Minibinder variants against the ribosomal silencing factor RsfS

The target is RsfS from Gammaproteobacteria, a protein that keeps the two ribosomal subunits from joining. The site spans several strands, nearby loops and a helical stretch toward the C-terminus, and mixes hydrophobic and charged side chains.

Target sequence: MQTEEIKQLVINALEDLKAKDITVIDVRGRTSVTDYMILATGTSKKHAQAVCDNASAEAKAKGLKPLGAEGRDSSDWMLLDLGDVIVHVMTEQARHFYDLERLWGEPSEAQEVQKSQEDAE

Starting binder sequence: SMREIIALALLMLNELSNREEEFLREVREAGGSDEEKEEIREEIAIPKRAIIKMAKRKLARAQ

Predicted complex (target, then binder):
Amino acid sequence: MQTEEIKQLVINALEDLKAKDITVIDVRGRTSVTDYMILATGTSKKHAQAVCDNASAEAKAKGLKPLGAEGRDSSDWMLLDLGDVIVHVMTEQARHFYDLERLWGEPSEAQEVQKSQEDAE
Amino acid sequence: SMREIIALALLMLNELSNREEEFLREVREAGGSDEEKEEIREEIAIPKRAIIKMAKRKLARAQ
């Protein structure tokens, strides 16, 4: 199964259960371990779990065996490893608290404040 | 490769440690207790453990 097909499969599965703030991050220029990181927000721990489980089930239905999953039972952060795609489903509070997406994307508010101070000097 | 798996895990773990230090600094500046600082460390440990387990699984498959 091609990477772009896996990406679209995951996006569709996340949308089907109404996950919020679906963000696709292309990491192919930053690591060779995976191609995409896909982040989504669940409205509760149970919803985040259901969203992540649905993505896993849709991948299995297409013959793509997940390499692993973490956080299903007791976490506000679910991780689903599909090889070329790694899926992160979190509650909104967890997504902001851990703030892992700033590693791949836009600078945090703290970094913006520091940059402004450096420019003033 | 195994080096790239380790590098990715370390990159993510380092970002979580940076986030942890940001919260610990805020708690310290607000006069927070040792118990409040320990709660932050415990919360950040959850995603750290998940990343370590993911990395271990990928390393096992790469052998």
């Amino acid at each position: 199964m091609q990477t772009e097909e896996i990406k679209q499969l995951v996006i569709n599965a996340l949308e089907d259960l109404k996950a919020k703030d679906i963000t696709v991050i292309d990491v192919r220029g930053r690591t060779s371990v995976t191609d995409y990181m896909i982040l989504a927000t669940g409205t509760s721990k149970k919803h985040a779990q259901a969203v992540c489980d649905n993505a896993s089930a849709e991948a299995k239905a297409k013959g793509l065996k997940p390499l692993g999953a973490e956080g299903r039972d007791s976490s506000d952060w679910m991780l689903l490893d599909l090889g070329d795609v790694i899926v992160h489903v979190m509650t909104e509070q967890a997504r902001h608290f851990y703030d892992l997406e700033r590693l791949w994307g836009e600078p945090s508010e703290a970094q913006e404040v520091q940059k402004s101070q450096e420019d003033a000097e | 490769s195994m080096r790239e798996i380790i590098a990715l895990a370390l990159l993510m773990l380092n970002e979580l440690s940076n986030r942890e230090e940001e919260f610990l600094r805020e708690v310290r500046e607000a006069g927070g207790s040792d118990e409040e600082k320990e709660e932050i460390r415990e919360e950040i440990a959850i995603p750290k453990r998940a990343i370590i387990k993911m990395a271990k699984r990928k390393l096992a498959r790469a052998q």

The binder has 63 residues and meets the target with two helices. Helix 1 lies along target V33 and the segment from H96 to W104, while helix 2 runs from target F97 across the strand residues W77, L79, D81 and E70. All structures and outcomes here are computed predictions, and none has been tested experimentally. The starting design serves as the current lead until a candidate improves on it.

The first candidate is E15K, in helix 1. Binder E15 forms a salt bridge with target R102 and rests against L103. Predicted affinity falls. The model cannot place this variant reliably, perhaps because the lysine brings a positive charge close to that of R102.

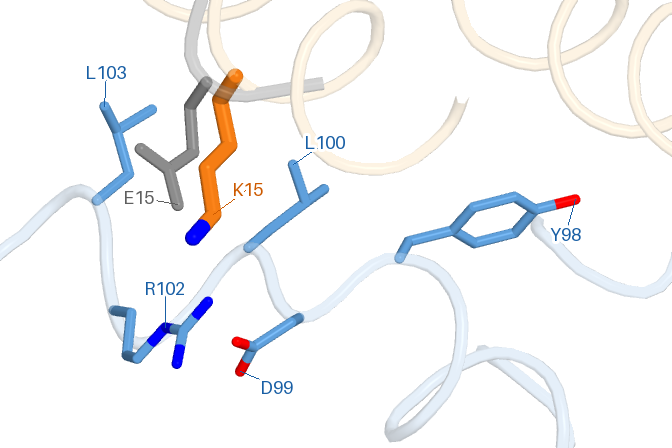
E15K near target D99, R102 and L103, with the old side chain in gray, the new one in orange and target residues in blue. In every panel, a dashed line is a polar contact in that particular model; some don't hold up in repeat predictions, and the text doesn't count them.

K58A shortens a helix 2 lysine that touches target V33 and pairs with the charge of D81. The mutation is predicted to diminish binding, and the binder's position becomes uncertain. Alanine has no charge and little reach, so it probably gives up both interactions.

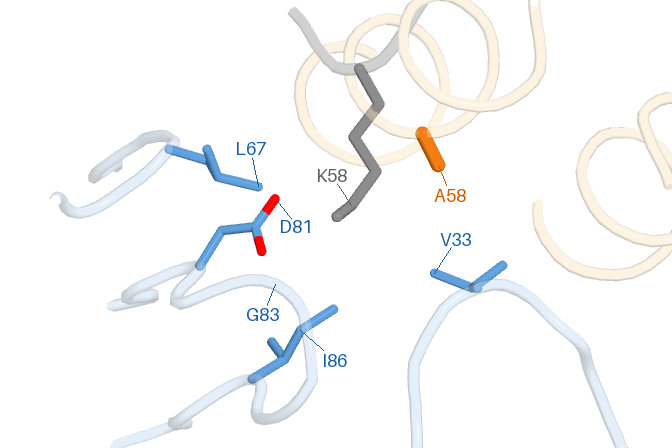
K58A with target V33, L67, D81 and I86.

Next door, R57V replaces an arginine that lies over target G68 and makes a salt bridge with E70. This candidate is less likely to bind, by the model, and no dependable complex emerges. A short, neutral valine presumably cannot span the gap to the strand or complement its acidic side chain.

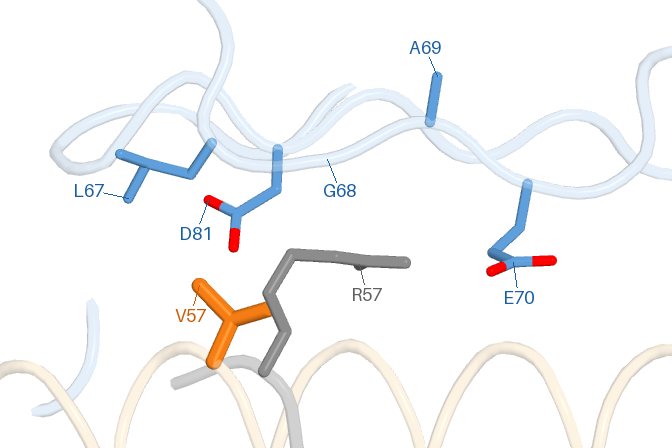
R57V beside target G68, A69 and E70.

In helix 1, L8A trims a leucine that sits against target V33 and W104. Predicted affinity is lower than for the current lead. The new contacts are unresolved, but a lone methyl group would be expected to leave this hydrophobic patch poorly covered.

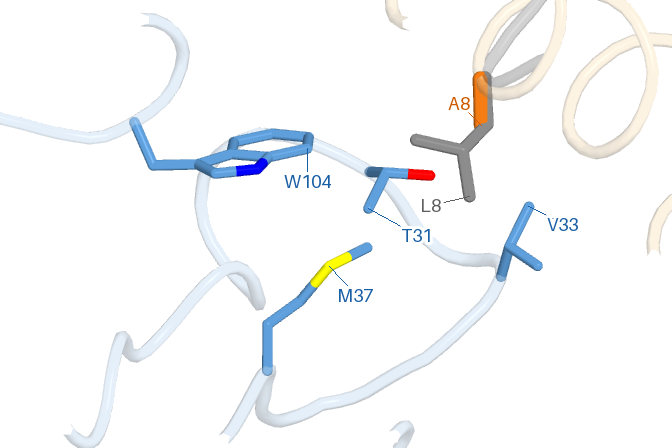
L8A, overlaid on the earlier design's pose, with target T31, V33, M37 and W104.

I5W puts a large aromatic ring where binder I5 meets target V33. It is predicted to be harmful. The model finds no convincing arrangement, possibly because the broad indole fits beside V33 less well than a compact aliphatic group.

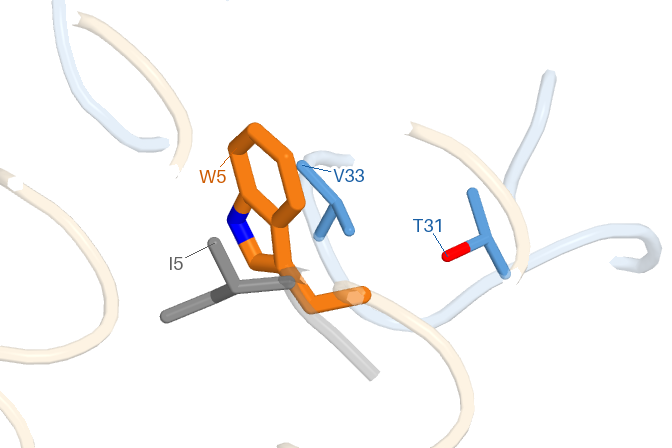
I5W next to target T31 and V33.

Binder L11 leans on target L103, and L11F makes it aromatic. Predicted affinity drops, and the docking is uncertain. Both side chains are hydrophobic, which suggests a problem of size or shape with the flat ring.

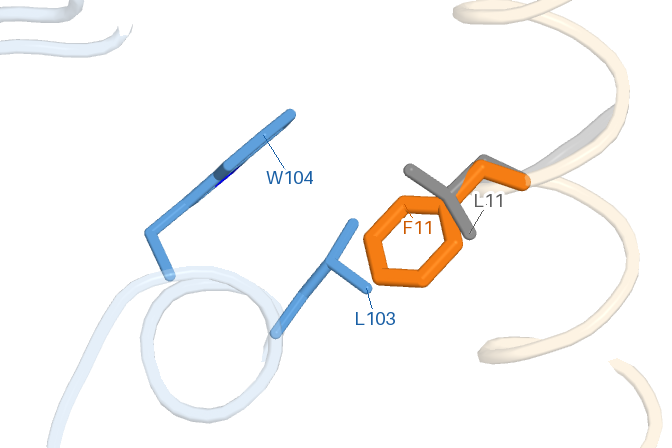
L11F, superimposed on the earlier design's pose, with target L103 and W104.

E15Y exchanges the glutamate that pairs with target R102 and touches L103 for a tyrosine. Predicted affinity rises, and this candidate becomes the current lead. Y15 hydrogen-bonds to the backbone of target Y98 and D99 and lies against D99 and L103. The salt bridge goes, as do the contacts of binder L16, R19 and I51 with target L100, D99 and W77, respectively. A ring that covers the surface while its hydroxyl reaches the backbone apparently outweighs those losses, so position 15 need not be acidic.

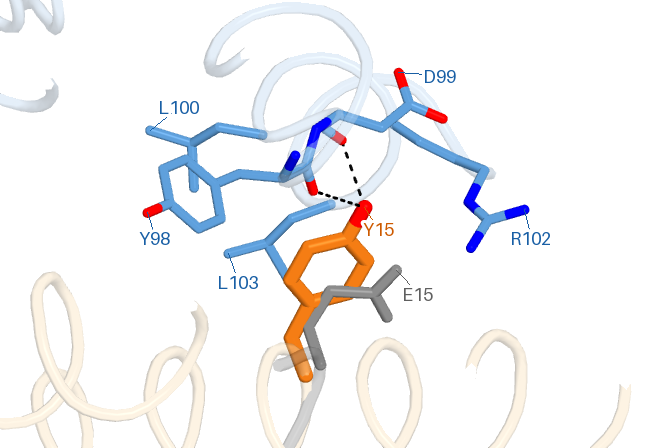
E15Y among target Y98, D99, R102 and L103.

With Y15 in place, P47F alters a helix 2 proline that contacts target W77 and Y98. The mutation is predicted to be harmless but of no clear benefit, and it is not kept. Phenylalanine touches the same aromatic residues, while binder M12, Y15 and E43 lose packing against target W104, D99 and F97, respectively. Any local gain may be offset by those losses.

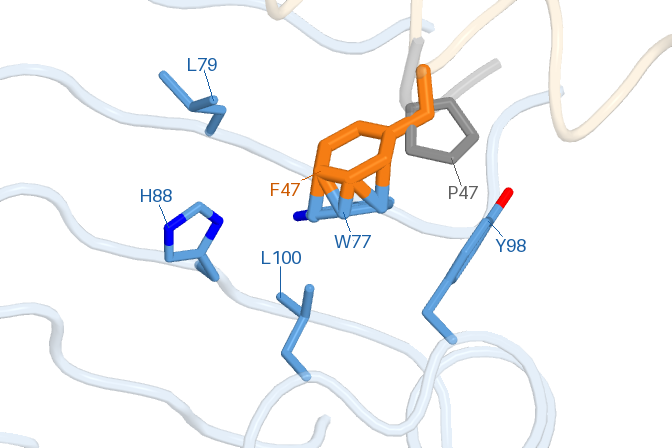
P47F with target W77, L79 and Y98.

R19M removes a helix 1 arginine that hydrogen-bonds to the backbone of target H96 and F97, close to the like charge of R102. Predicted affinity falls sharply, leaving no trustworthy pose. Methionine keeps much of the length but cannot donate hydrogen bonds, and their loss probably costs more than relief from repulsion returns.

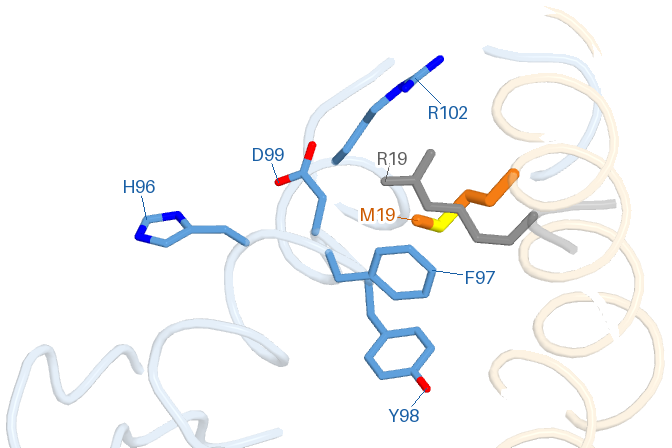
R19M near target H96, F97, D99 and R102.

One turn along the helix, F23L changes a phenylalanine that rests against target F97. The mutation is predicted to boost binding and joins E15Y in the current lead. Leucine still touches F97. Elsewhere, binder R19 regains contact with target D99, and binder E43 is no longer close to the like charge of target D76. The smaller side chain may let its neighbors settle more comfortably.

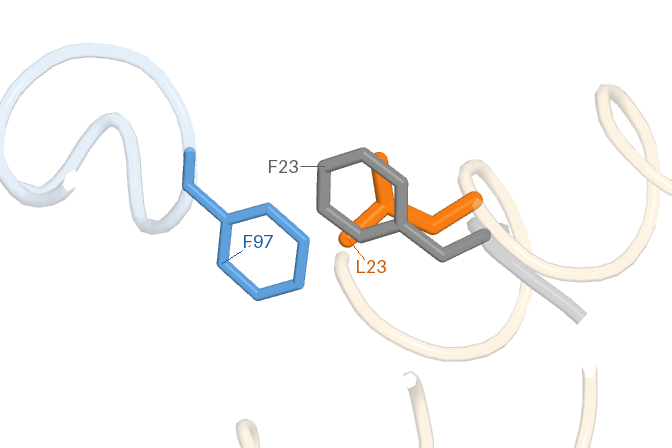
F23L beside target F97.

K58Y places a tyrosine where the binder's lysine touches target V33 and forms a salt bridge with D81. By the model, this candidate is far less likely to bind, and its placement is unclear. A bulky, neutral ring is probably a poor substitute for a flexible positive charge beside the aspartate.

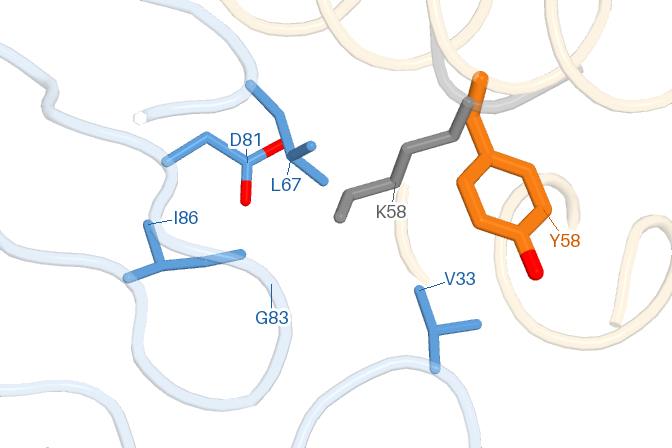
K58Y, laid over the earlier design's pose, with target V33, D81 and I86.

R19Y brings the same ring to the binder arginine that bonds to the backbone of target H96 and F97 and now also touches D99. Predicted affinity is much lower, with no well-defined complex. Tyrosine can donate a hydrogen bond, but its single hydroxyl seems unable to reproduce the geometry of arginine's several donors.

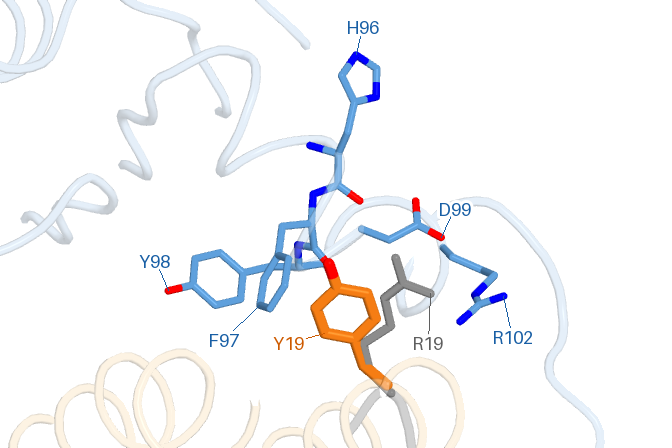
R19Y, overlaid on the earlier design's pose, with target H96, F97, D99 and R102.

I5H swaps the binder isoleucine against target V33 for a histidine. The change is predicted to be very harmful, and the model cannot settle on a binding mode. Together with I5W, this suggests that V33 prefers an aliphatic partner to a ring, whether large or small and polar.

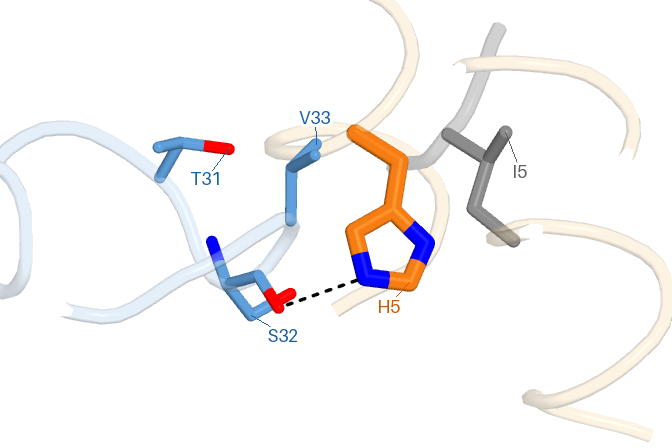
I5H with target T31, S32 and V33.

In the current lead, binder L8 contacts target T31, V33 and W104, and L8V shortens it by one carbon. Predicted affinity falls steeply. No reliable contacts can be read from the variant, but valine, like alanine, probably falls short of the patch that leucine reaches.

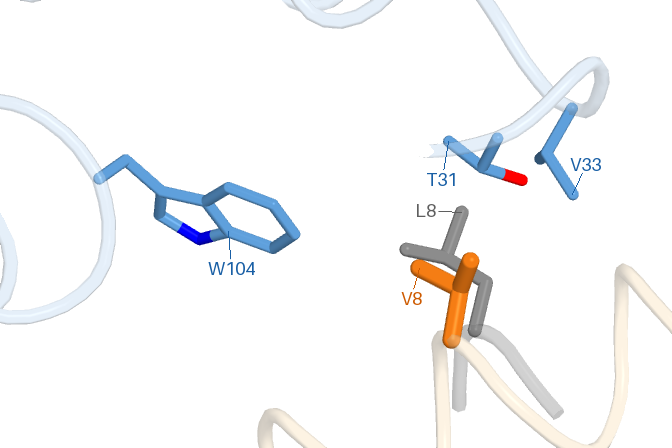
L8V near target T31, V33 and W104.

P47G removes the side chain of the binder proline lying against target W77 and Y98. Predicted affinity rises greatly, and the mutation is carried forward with E15Y and F23L. Glycine only grazes those rings, and binder Y15, I44 and A50 lose contact with target R102, Y98 and W77, respectively. The contacts do not explain the gain. Relief of proline's strain on the helix may contribute, but phenylalanine also removes the proline without benefit, so small size or flexibility may matter too.

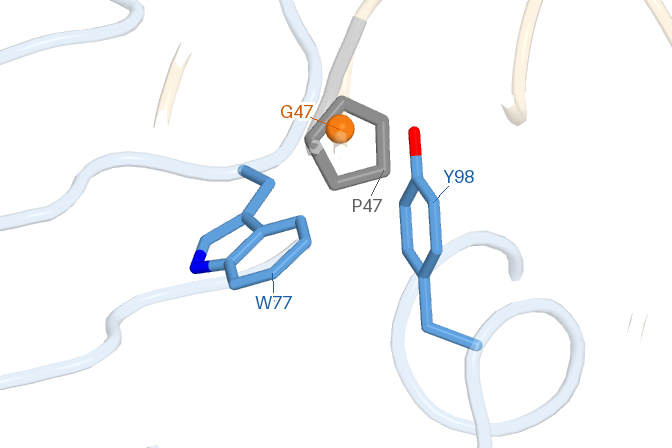
P47G beside target W77 and Y98.

I51T alters a helix 2 isoleucine that again touches target W77 in the current lead. It is predicted to diminish binding severely. Threonine makes only glancing contact with W77, and binder M12 loses its contact with target M37. The smaller, more polar side chain likely covers the indole less well.

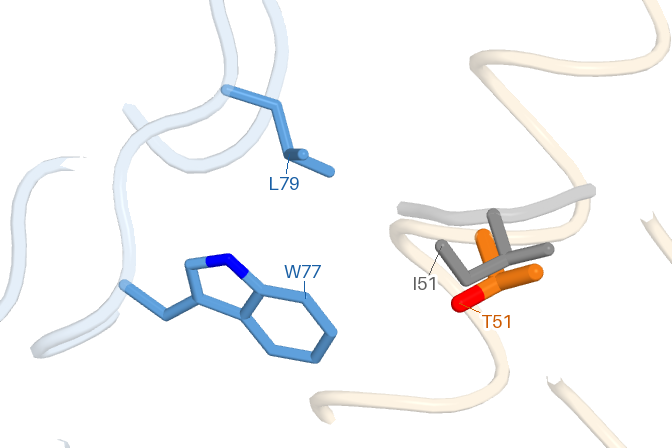
I51T with target W77 and L79.

K58H substitutes histidine for the binder lysine that meets target V33 and pairs with D81. Predicted affinity is far lower. Histidine touches D81 and hydrogen-bonds to it, but the salt bridge and the V33 contact are gone. As with alanine and tyrosine, the likely shortfall is the absence of a long, positively charged side chain.

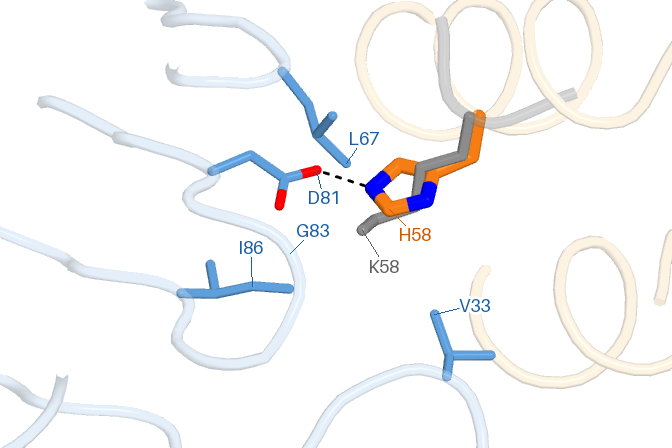
K58H among target V33, L67, D81 and I86.

R19N puts a short amide in place of the binder arginine that reaches the backbone of target H96 and F97 and lies against D99. The model makes this candidate much less likely to bind and leaves its position unresolved. Asparagine has hydrogen-bond donors but is probably too short to deliver them.

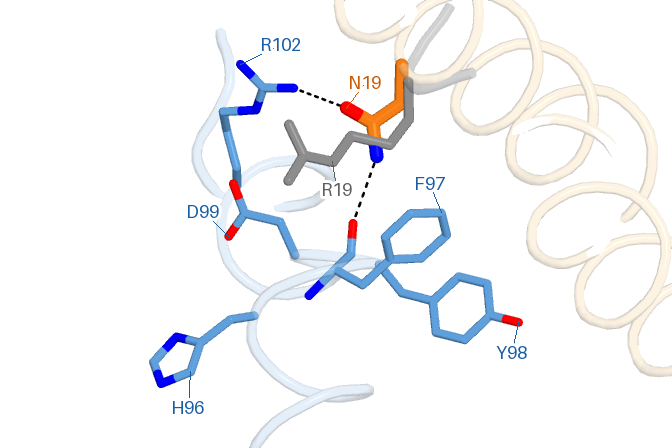
R19N near target H96, F97, D99 and R102.

The best design overall carries E15Y, F23L and P47G. Its interface is modelled with confidence, and its predicted affinity is far higher than that of the starting design.

Final binder sequence: SMREIIALALLMLNYLSNREEELLREVREAGGSDEEKEEIREEIAIGKRAIIKMAKRKLARAQ

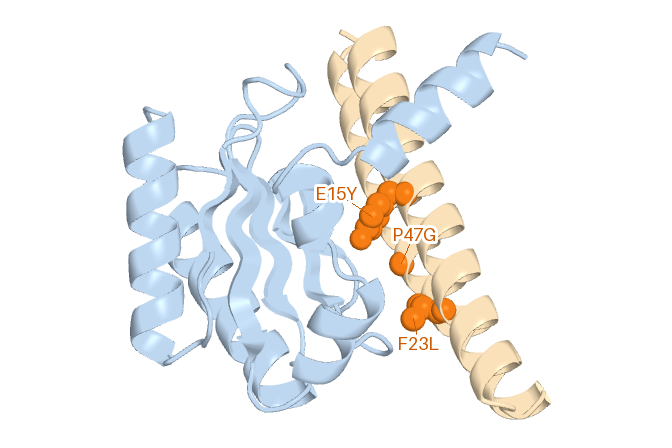
The final complex, with the target in pale blue, the binder in pale orange and the side chains that differ from the start as orange spheres.

The predictions favor a binder that covers this target's hydrophobic surface with well-sized aliphatic side chains: I5 against target V33, L8 against V33 and W104, L11 against L103 and W104, L23 against F97, and I51 against W77. Among the polar contacts, they favor tyrosine at binder position 15 and arginine at 19, both long enough to hydrogen-bond to the target backbone from H96 to D99. Long, positive side chains at 57 and 58 suit target E70 and D81. At binder position 47, facing target W77 and Y98, glycine is preferred to proline or phenylalanine.

By the same predictions, the binder changes to avoid are rings at 5 or 11, shorter side chains at 8, lysine at 15, a small polar residue at 51, and loss of the long, positively charged side chains at 19, 57 and 58.